Scientist: The target is a bacterial Bro-N domain-containing protein, or possibly one domain of it, and the binder is a nanobody.

The target sequence is: MMKRDLIVFEHERFELTGYDVWMTAGEIASLLGVTIMKVRCIINRMRSQLAVNLDLISKYDLLESGYKDELYNLECVIAISYHVHTGLASEFRRWICDRVTRRKERAMIVYL

The starting nanobody, numbered sequentially along the chain, is: QVQLQESGGGVVGPGGSLRLACAFSGRVRSLYEMAWFRQTPGEERDFVAAIEGRRGIISYGDFVEGRFTITRDNAKNTVNLQMNFLKPEDTADYYCAAHVRLLDGTVRYYWGQGTQVTVSS

The predicted pose of the binder on its target:
């Protein structure tokens, strides 16, 4: 089985398990507090609009049972989150943005 | 064997209401979600609503805009779709779907035969 990292919401916070994030539609649905079928609908719409090249940012994981499941990287998870209108999705987007900009805020505080 | 049976379709005027029902039957290890989709001829199925089995999380398609409500009966073998303020654009075949884990552990999607909703202008 392929090793991969996830984003999870546990103990009232978002956490990364590592840097190589690949998530199934079901895992994304749990993260964002929506149904799997809503996530699949968003993915299908994004694929048809060619707004994100899903062939370059997704991969299949073959299970021993012989069925396939699509995995979506962090960029795709973030893109899906902007189509979801739940409190968890809003907090997830805020959490992502905070991680990108946190270093600059701390540098400013130091020079007071 | 897993089966889904839709009912409640019909003809209604604009602004009217209909209530669809979907009965799930068969033995499964887990019932993950039940959902409604709709389809017009020549188009792909469009997502209407879903309800997750364990936590009861609900999702709607964007076009619903608060007009439809999905609920689950206490028996948990039937889901309903209350459709209010119907528009001619809502005319379609409405399909029930179920996402399940079978007794052998296989994960499958099942579809009903569909029920026609016609909103005449």
């Amino acid at each position: 089985m392929m090793k991969r990292d996830l984003i999870v919401f546990e103990h009232e916070r978002f956490e990364l398990t590592g840097y190589d994030v690949w998530m199934t539609a079901g895992e994304i649905a749990s993260l964002l507090g929506v149904t799997i079928m809503k996530v699949r609908c968003i993915i299908n719409r994004m694929r048809s609009q060619l707004a994100v090249n899903l062939d370059l940012i997704s991969k299949y994981d073959l299970l021993e049972s012989g069925y396939k499941d699509e995995l979506y990287n962090l960029e795709c998870v973030i893109a899906i989150s902007y189509h979801v209108h739940t409190g968890l999705a809003s907090e997830f987007r805020r959490w992502i943005c905070d991680r990108v900009t946190r270093r600059k805020e701390r540098a400013m505080i130091v020079y007071l | 064997q897993v089966q889904l049976q839709e009912s409640g379709g019909g003809v209604v005027g604009p602004g009217g209401s209909l209530r669809l029902a979907c009965a799930f039957s068969g033995r499964v290890r887990s019932l993950y979600e039940m959902a409604w989709f709709r389809q017009t001829p020549g188009e792909e199925r469009d997502f209407v609503a879903a309800i997750e089995g364990r936590r009861g999380i609900i999702s709607y398609g964007d076009f619903v805009e608060g007009r439809f409500t999905i609920t689950r009966d206490n028996a948990k073998n039937t889901v309903n779709l209350q459709m209010n303020f119907l528009k001619p654009e809502d005319t379609a075949d409405y399909y029930c779907a179920a996402h399940v884990r079978l007794l052998d552990g296989t994960v499958r999607y099942y579809w009903g035969q569909g029920t026609q909703v016609t909103v005449s202008s």

Where do they meet?

Colleague: Mainly at a target loop, Gly33 to Thr35, and the following helix, Ile36 to Cys41, near a strand carrying Tyr67 and Asp69. All structures and binding outcomes here are computed predictions, with no assay behind them.

Scientist: Take Ile58Thr in CDR2 with Tyr109Leu in CDR3. Ile58 grazes target Thr35, while Tyr109 lies against target Met37 and Arg40, hydrogen-bonding to the latter. What happens?

Colleague: Predicted affinity increases, so this variant becomes the template for further swaps. Thr58 still grazes target Thr35, and Leu109 only brushes target Met37, so the contacts don't explain the gain.

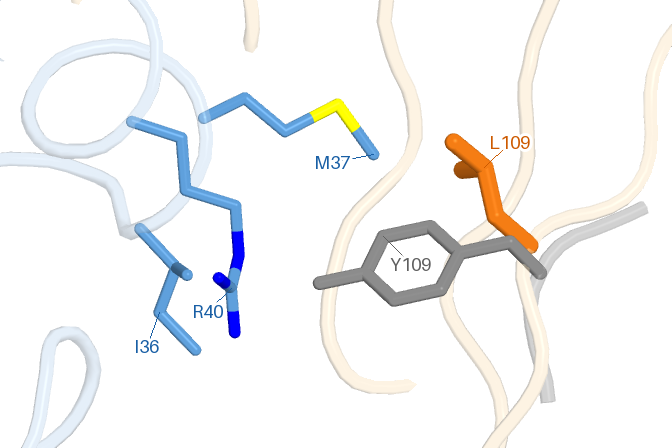
Tyr109Leu beside target Ile36, Met37 and Arg40, with the old side chain gray, the new one orange and target residues blue. Dashes in these pictures mark polar contacts in a single prediction; the text goes by what most predictions agree on, which may be fewer bonds.

Scientist: What about Ile57Leu with Leu109Ile? Ile57, in CDR2, rests on target Gly33 and Val34, and Leu109 brushes target Met37.

Colleague: The pair is predicted to impair binding. Ile109 settles against target Met37, but Leu57 loses target Gly33. Altered branching may fit less well at either position.

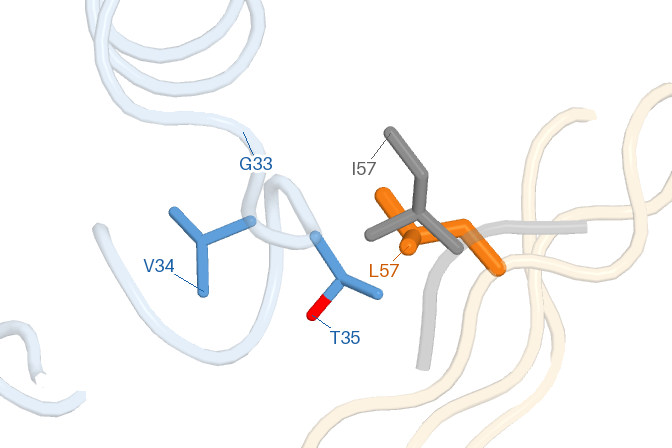
Ile57Leu beside target Gly33, Val34 and Thr35.

Scientist: And Glu52Leu with His99Met? Glu52, in CDR2, skims target Thr35, and His99, in CDR3, contacts target Ile36.

Colleague: Predicted affinity decreases. Met99 meets target Ile36 and Met37, while Ile57 loses target Gly33. Leu52 gains nothing and may leave a hydrophobic group exposed, though neither swap is isolated.

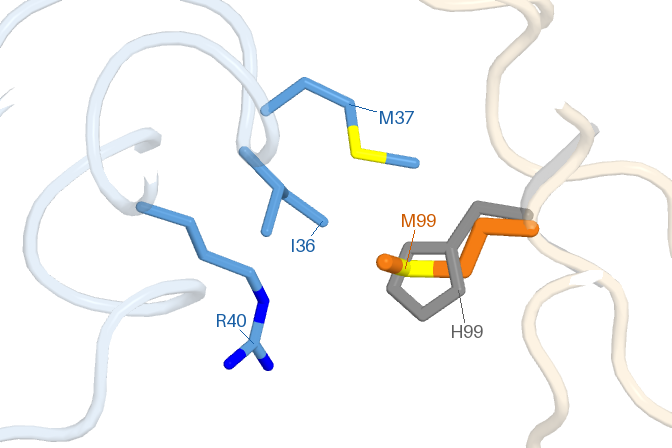
His99Met beside target Ile36, Met37 and Arg40.

Scientist: In CDR2, Arg55 grazes target Ala29 and Ser30. Ser59 touches target Lys38 and hydrogen-bonds to both backbone and side chain of target Thr35. How does Arg55Phe with Ser59Gly fare?

Colleague: By the model, it is far less likely to bind, and has no reliable placement. Glycine lacks serine's hydrogen-bonding hydroxyl, a plausible cause, though Phe55 may contribute.

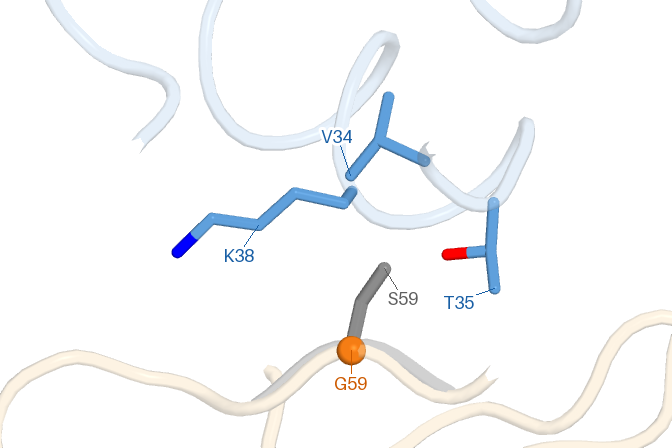
Ser59Gly laid onto the template's pose, beside target Val34, Thr35 and Lys38.

Scientist: What of Ile51Pro with Thr106Ala? Ile51, in CDR2, just reaches target Thr35, and Thr106, in CDR3, leans on target Tyr67.

Colleague: They are predicted to be strongly deleterious, leaving no trustworthy complex. Proline may distort the backbone supporting CDR2, but trimming Thr106 could also matter.

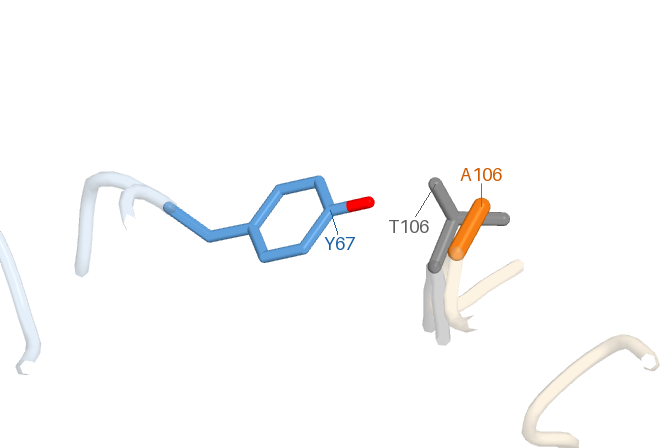
Thr106Ala laid onto the template's pose, beside target Tyr67.

Scientist: Glu33, in CDR1, lies along target Thr35, Ile36 and Met37, hydrogen-bonding to the backbone of the last two. What does Glu33Asp do alone?

Colleague: Predicted affinity decreases sharply, and the pose becomes uncertain. A carboxylate suits the free backbone NH groups at a helix's start, and in this template the shorter aspartate may struggle to reach them.

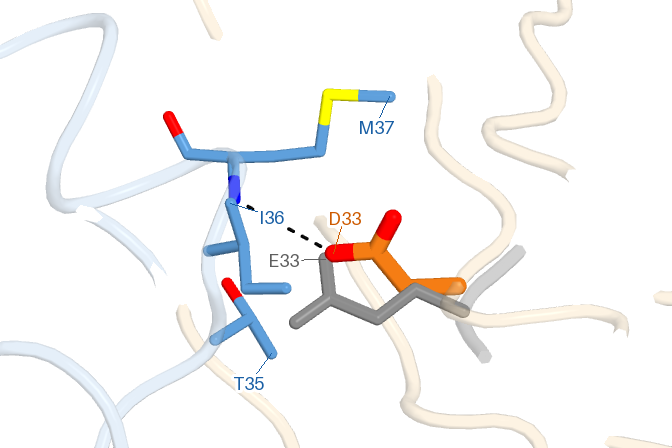
Glu33Asp beside target Thr35, Ile36 and Met37.

Scientist: And His99Leu, where histidine sits against target Ile36?

Colleague: That is predicted to be beneficial and joins the template. Leu99 keeps the contact, and Leu109 closes on target Met37, although Ile57 loses target Gly33. Leucine's compact, nonpolar branch probably suits this hydrophobic patch.

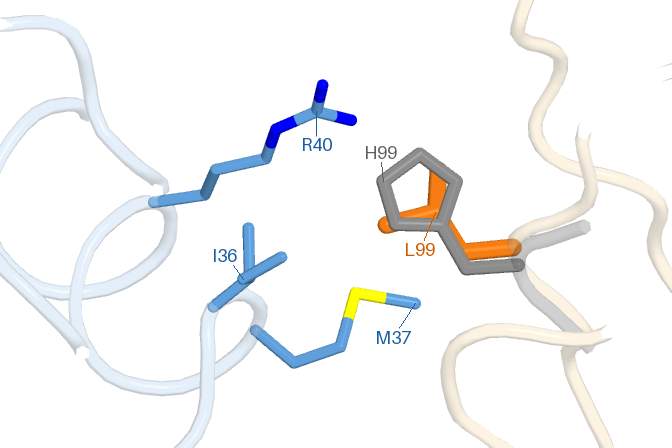
His99Leu beside target Ile36, Met37 and Arg40.

Scientist: What about Arg55Lys in CDR2 with Val107Glu in CDR3? Neither old residue now has a steady target contact.

Colleague: Together they are predicted to improve binding, and both carry forward. Lys55 stays free, while Glu107 forms a salt bridge with target Arg40. That charge pairing could explain the gain, but the swaps aren't tested separately.

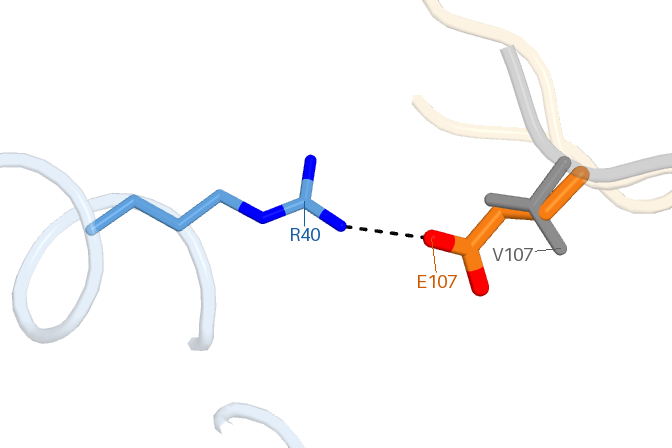
Val107Glu beside target Arg40.

Scientist: In CDR2, Ala50 nestles against target Thr35 and Met37, and Ile57 against target Val34. How about Ala50Asp with Ile57Tyr?

Colleague: Predicted affinity decreases greatly, with no dependable pose. Burying a charge at 50 or crowding the target loop with tyrosine could each be responsible.

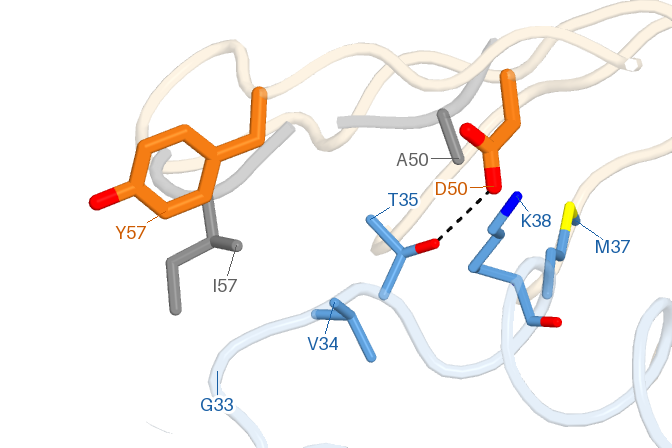
Ala50Asp and Ile57Tyr beside target Val34, Thr35 and Met37.

Scientist: And Gly53Ala, at a CDR2 position with no lasting target contact?

Colleague: It is predicted to be neutral, so the template stays. Leu99 picks up target Met37, but Ala53 has no steady partner, which probably makes its methyl unimportant.

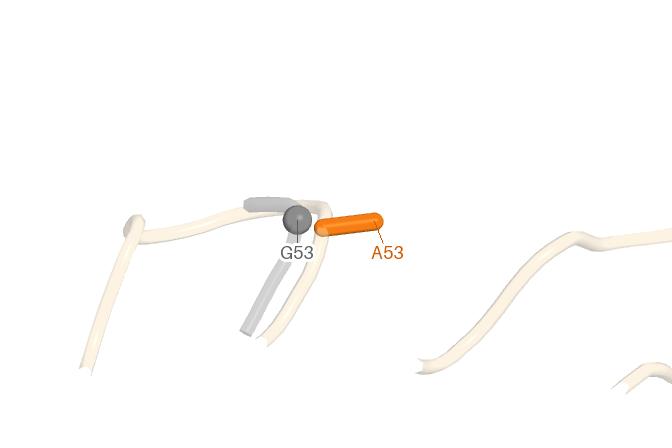
Gly53Ala, with no target residue close enough to draw.

Scientist: What follows from Ser59Leu with Gly105Asp? Ser59 hydrogen-bonds to target Thr35, and Gly105, in CDR3, skims target Tyr67.

Colleague: The model makes this variant less likely to bind. The pose shifts: Leu59 lies along target Gly33 to Thr35 without those hydrogen bonds, and Asp105 grazes target Tyr60. Framework Phe47 trades target Met37, Lys38 and Cys41 for Thr35. Serine may help hold the original alignment, though Asp105 could share the blame.

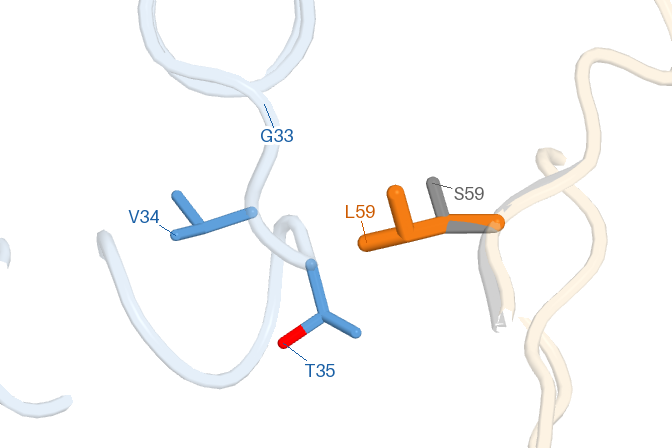
Ser59Leu beside target Gly33, Val34 and Thr35, with the old binder laid onto the new pose.

Scientist: Ile57 touches target Val34, and Leu99 now touches target Ile36 and Arg40. What about Ile57Thr with Leu99Tyr?

Colleague: That is predicted to be deleterious. Thr57 keeps target Val34 and Tyr99 meets target Ile36 and Met37, but Glu107 loses its salt bridge. The larger ring may disturb target Arg40, or threonine may offer too little hydrophobic surface.

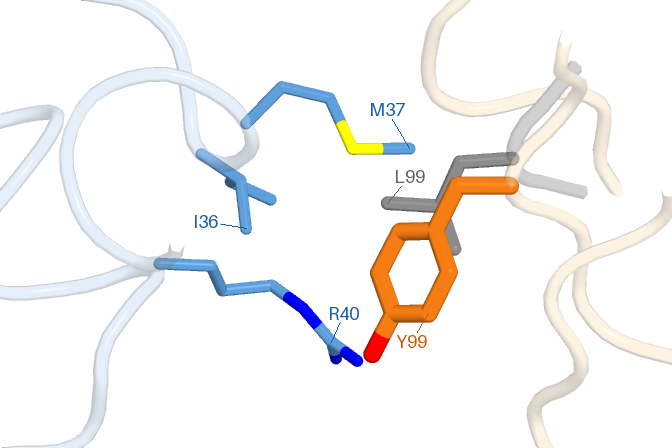
Leu99Tyr beside target Ile36, Met37 and Arg40.

Scientist: And Glu33Arg with Ala50Val? Glu33 hydrogen-bonds to the target helix's start, and Ala50 abuts target Thr35 and Met37.

Colleague: They are predicted to impair binding severely, and no convincing complex emerges. Arginine cannot accept those hydrogen bonds, and valine may crowd its neighbours, so either could be the cause.

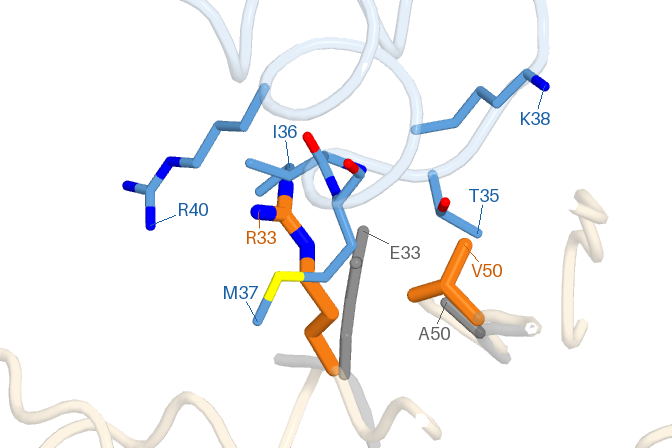
Glu33Arg and Ala50Val laid onto the template's pose, beside target Thr35, Ile36 and Met37.

Scientist: How do Glu33Asp, Glu52Asp and Leu102Asp fare together? Glu33 bonds to the backbone of target Ile36 and Met37, Glu52 skims target Thr35, and Leu102, in CDR3, has no steady contact.

Colleague: Predicted affinity increases, and all three enter the template. Asp33 keeps both backbone bonds, while Asp52 and Asp102 add no contacts. Elsewhere, Tyr32 gains target Ile36, Phe37 gains target Cys41, and Arg101 gains target Tyr67. Since Glu33Asp alone is strongly deleterious in the earlier prediction, its effect apparently depends on the accompanying or intervening swaps.

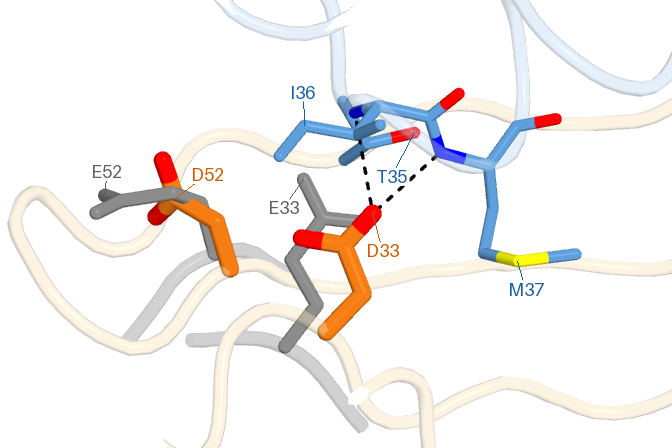
Glu33Asp and Glu52Asp beside target Thr35, Ile36 and Met37.

Scientist: Arg101, in CDR3, rests on target Tyr67 and forms a salt bridge with target Asp69. What does Arg101Lys do?

Colleague: It is predicted to impair binding. Lysine loses both contacts despite keeping the charge, which suggests that arginine's reach and flat guanidinium group matter.

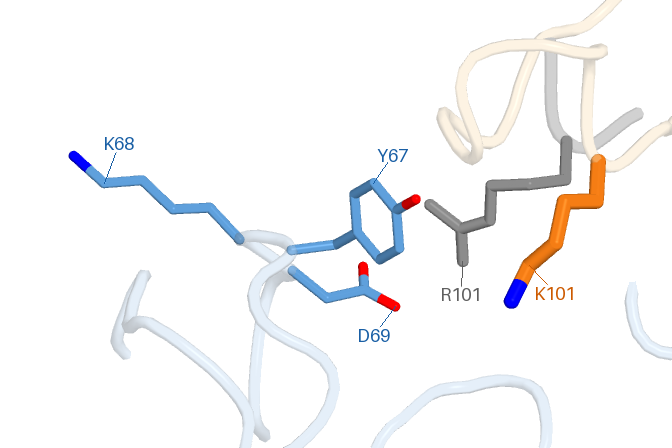
Arg101Lys beside target Tyr67, Lys68 and Asp69.

Scientist: What about Ile57Trp, Ser59Tyr and Arg101Val? On the target, Ile57 meets Val34, Ser59 meets Thr35 and Lys38, and Arg101 meets Tyr67 and Asp69.

Colleague: This variant is much less likely to bind, by the model, and cannot be placed reliably. Two large rings may crowd the target loop, and valine cannot form a salt bridge, but their shares are unknown.

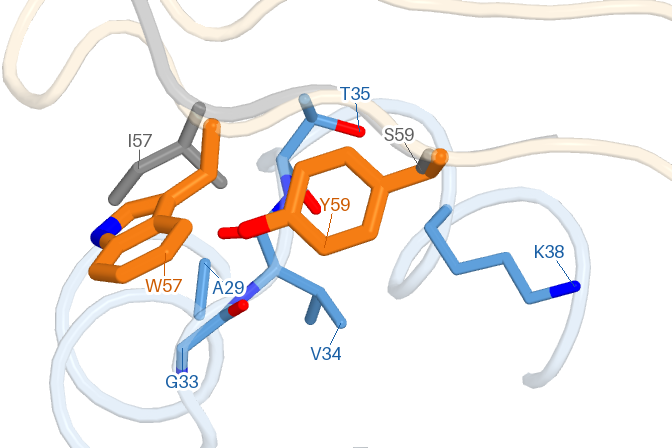
Ser59Tyr and Ile57Trp laid onto the template's pose, beside target Val34, Thr35 and Lys38.

Scientist: And Asp33Glu, Asp52Asn and Thr106Ser? Asp33 bonds to the target helix's backbone, Asp52 grazes target Thr35, and Thr106 now lacks a steady contact.

Colleague: Predicted affinity is essentially unchanged, so the template stands. Glu33 keeps the bonds, Asn52 brushes target Thr35 and Ile36, and Ser106 stays free. Lys55 gains a hydrogen bond to target Ser30, while Tyr32 loses target Ile36. Either acid seems workable at 33 in suitable surroundings.

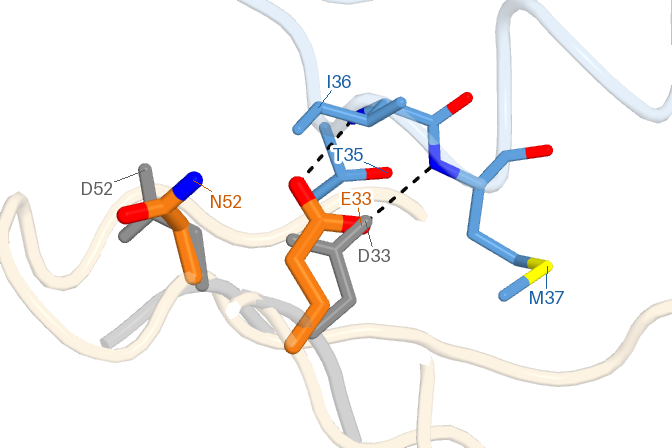
Asp33Glu and Asp52Asn beside target Thr35, Ile36 and Met37.

Scientist: How about Ala50Trp with Ile57Leu, where Ala50 contacts target Thr35 and Met37, and Ile57 target Val34?

Colleague: Predicted affinity decreases steeply, leaving no credible pose. Tryptophan probably overfills alanine's space, although Leu57 also appears in an earlier losing variant.

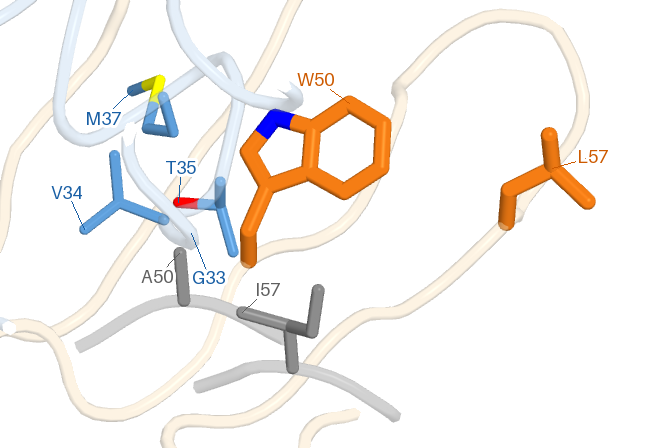
Ala50Trp and Ile57Leu beside target Val34, Thr35 and Met37.

Scientist: And Gly105Leu, where glycine only skims target Tyr67?

Colleague: It is predicted to be neutral and isn't kept. Leu105 and binder Arg29 both settle against target Tyr67, with Arg29 adding a hydrogen bond, yet these extra contacts bring no evident gain.

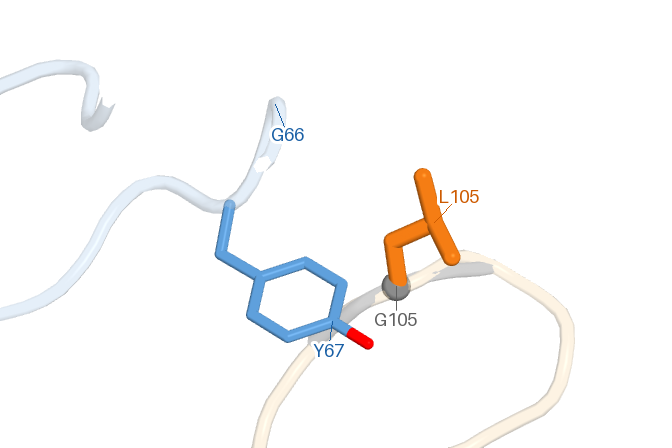
Gly105Leu beside target Gly66 and Tyr67.

Scientist: Which design comes out best overall?

Colleague: The template carrying Glu33Asp, Glu52Asp, Arg55Lys, Ile58Thr, His99Leu, Leu102Asp, Val107Glu and Tyr109Leu. By the model, it is far more likely to bind than the starting nanobody, and its interface is confidently predicted.

Its sequence is: QVQLQESGGGVVGPGGSLRLACAFSGRVRSLYDMAWFRQTPGEERDFVAAIDGRKGITSYGDFVEGRFTITRDNAKNTVNLQMNFLKPEDTADYYCAALVRDLDGTERLYWGQGTQVTVSS

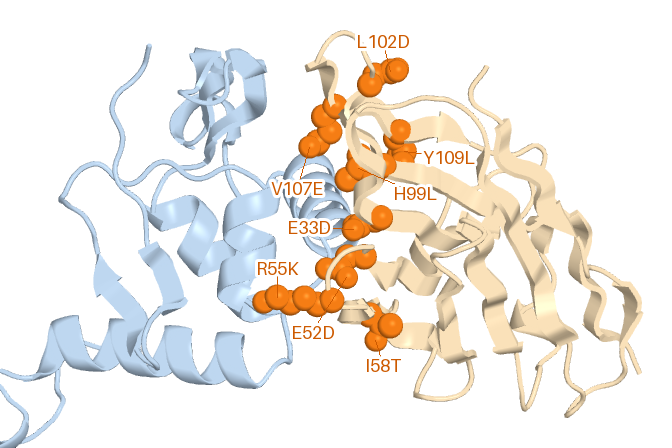
The final complex, with the target pale blue, the binder pale orange and side chains that differ from the start as orange spheres.

Scientist: So what does this target want from a binder?

Colleague: The predictions favor an acid at binder position 33 to accept backbone hydrogen bonds from target Ile36 and Met37, with the suitable length depending on context. Around the target helix they favor hydrophobic packing from Tyr32, Phe37, Phe47, Leu109 and Leu99, whose benefit shows in a single swap. Along the target loop they retain small Ala50, branched Ile57 and the hydroxyl of Ser59. In CDR3, Arg101 pairs with target Tyr67 and Asp69, and Glu107 with target Arg40.

They argue against lysine at 101. Less certainly, because these swaps come in combinations, they also disfavor arginine at 33, bulk or charge at 50, proline at 51, tyrosine or methionine at 99, and replacing Ile57 or Ser59.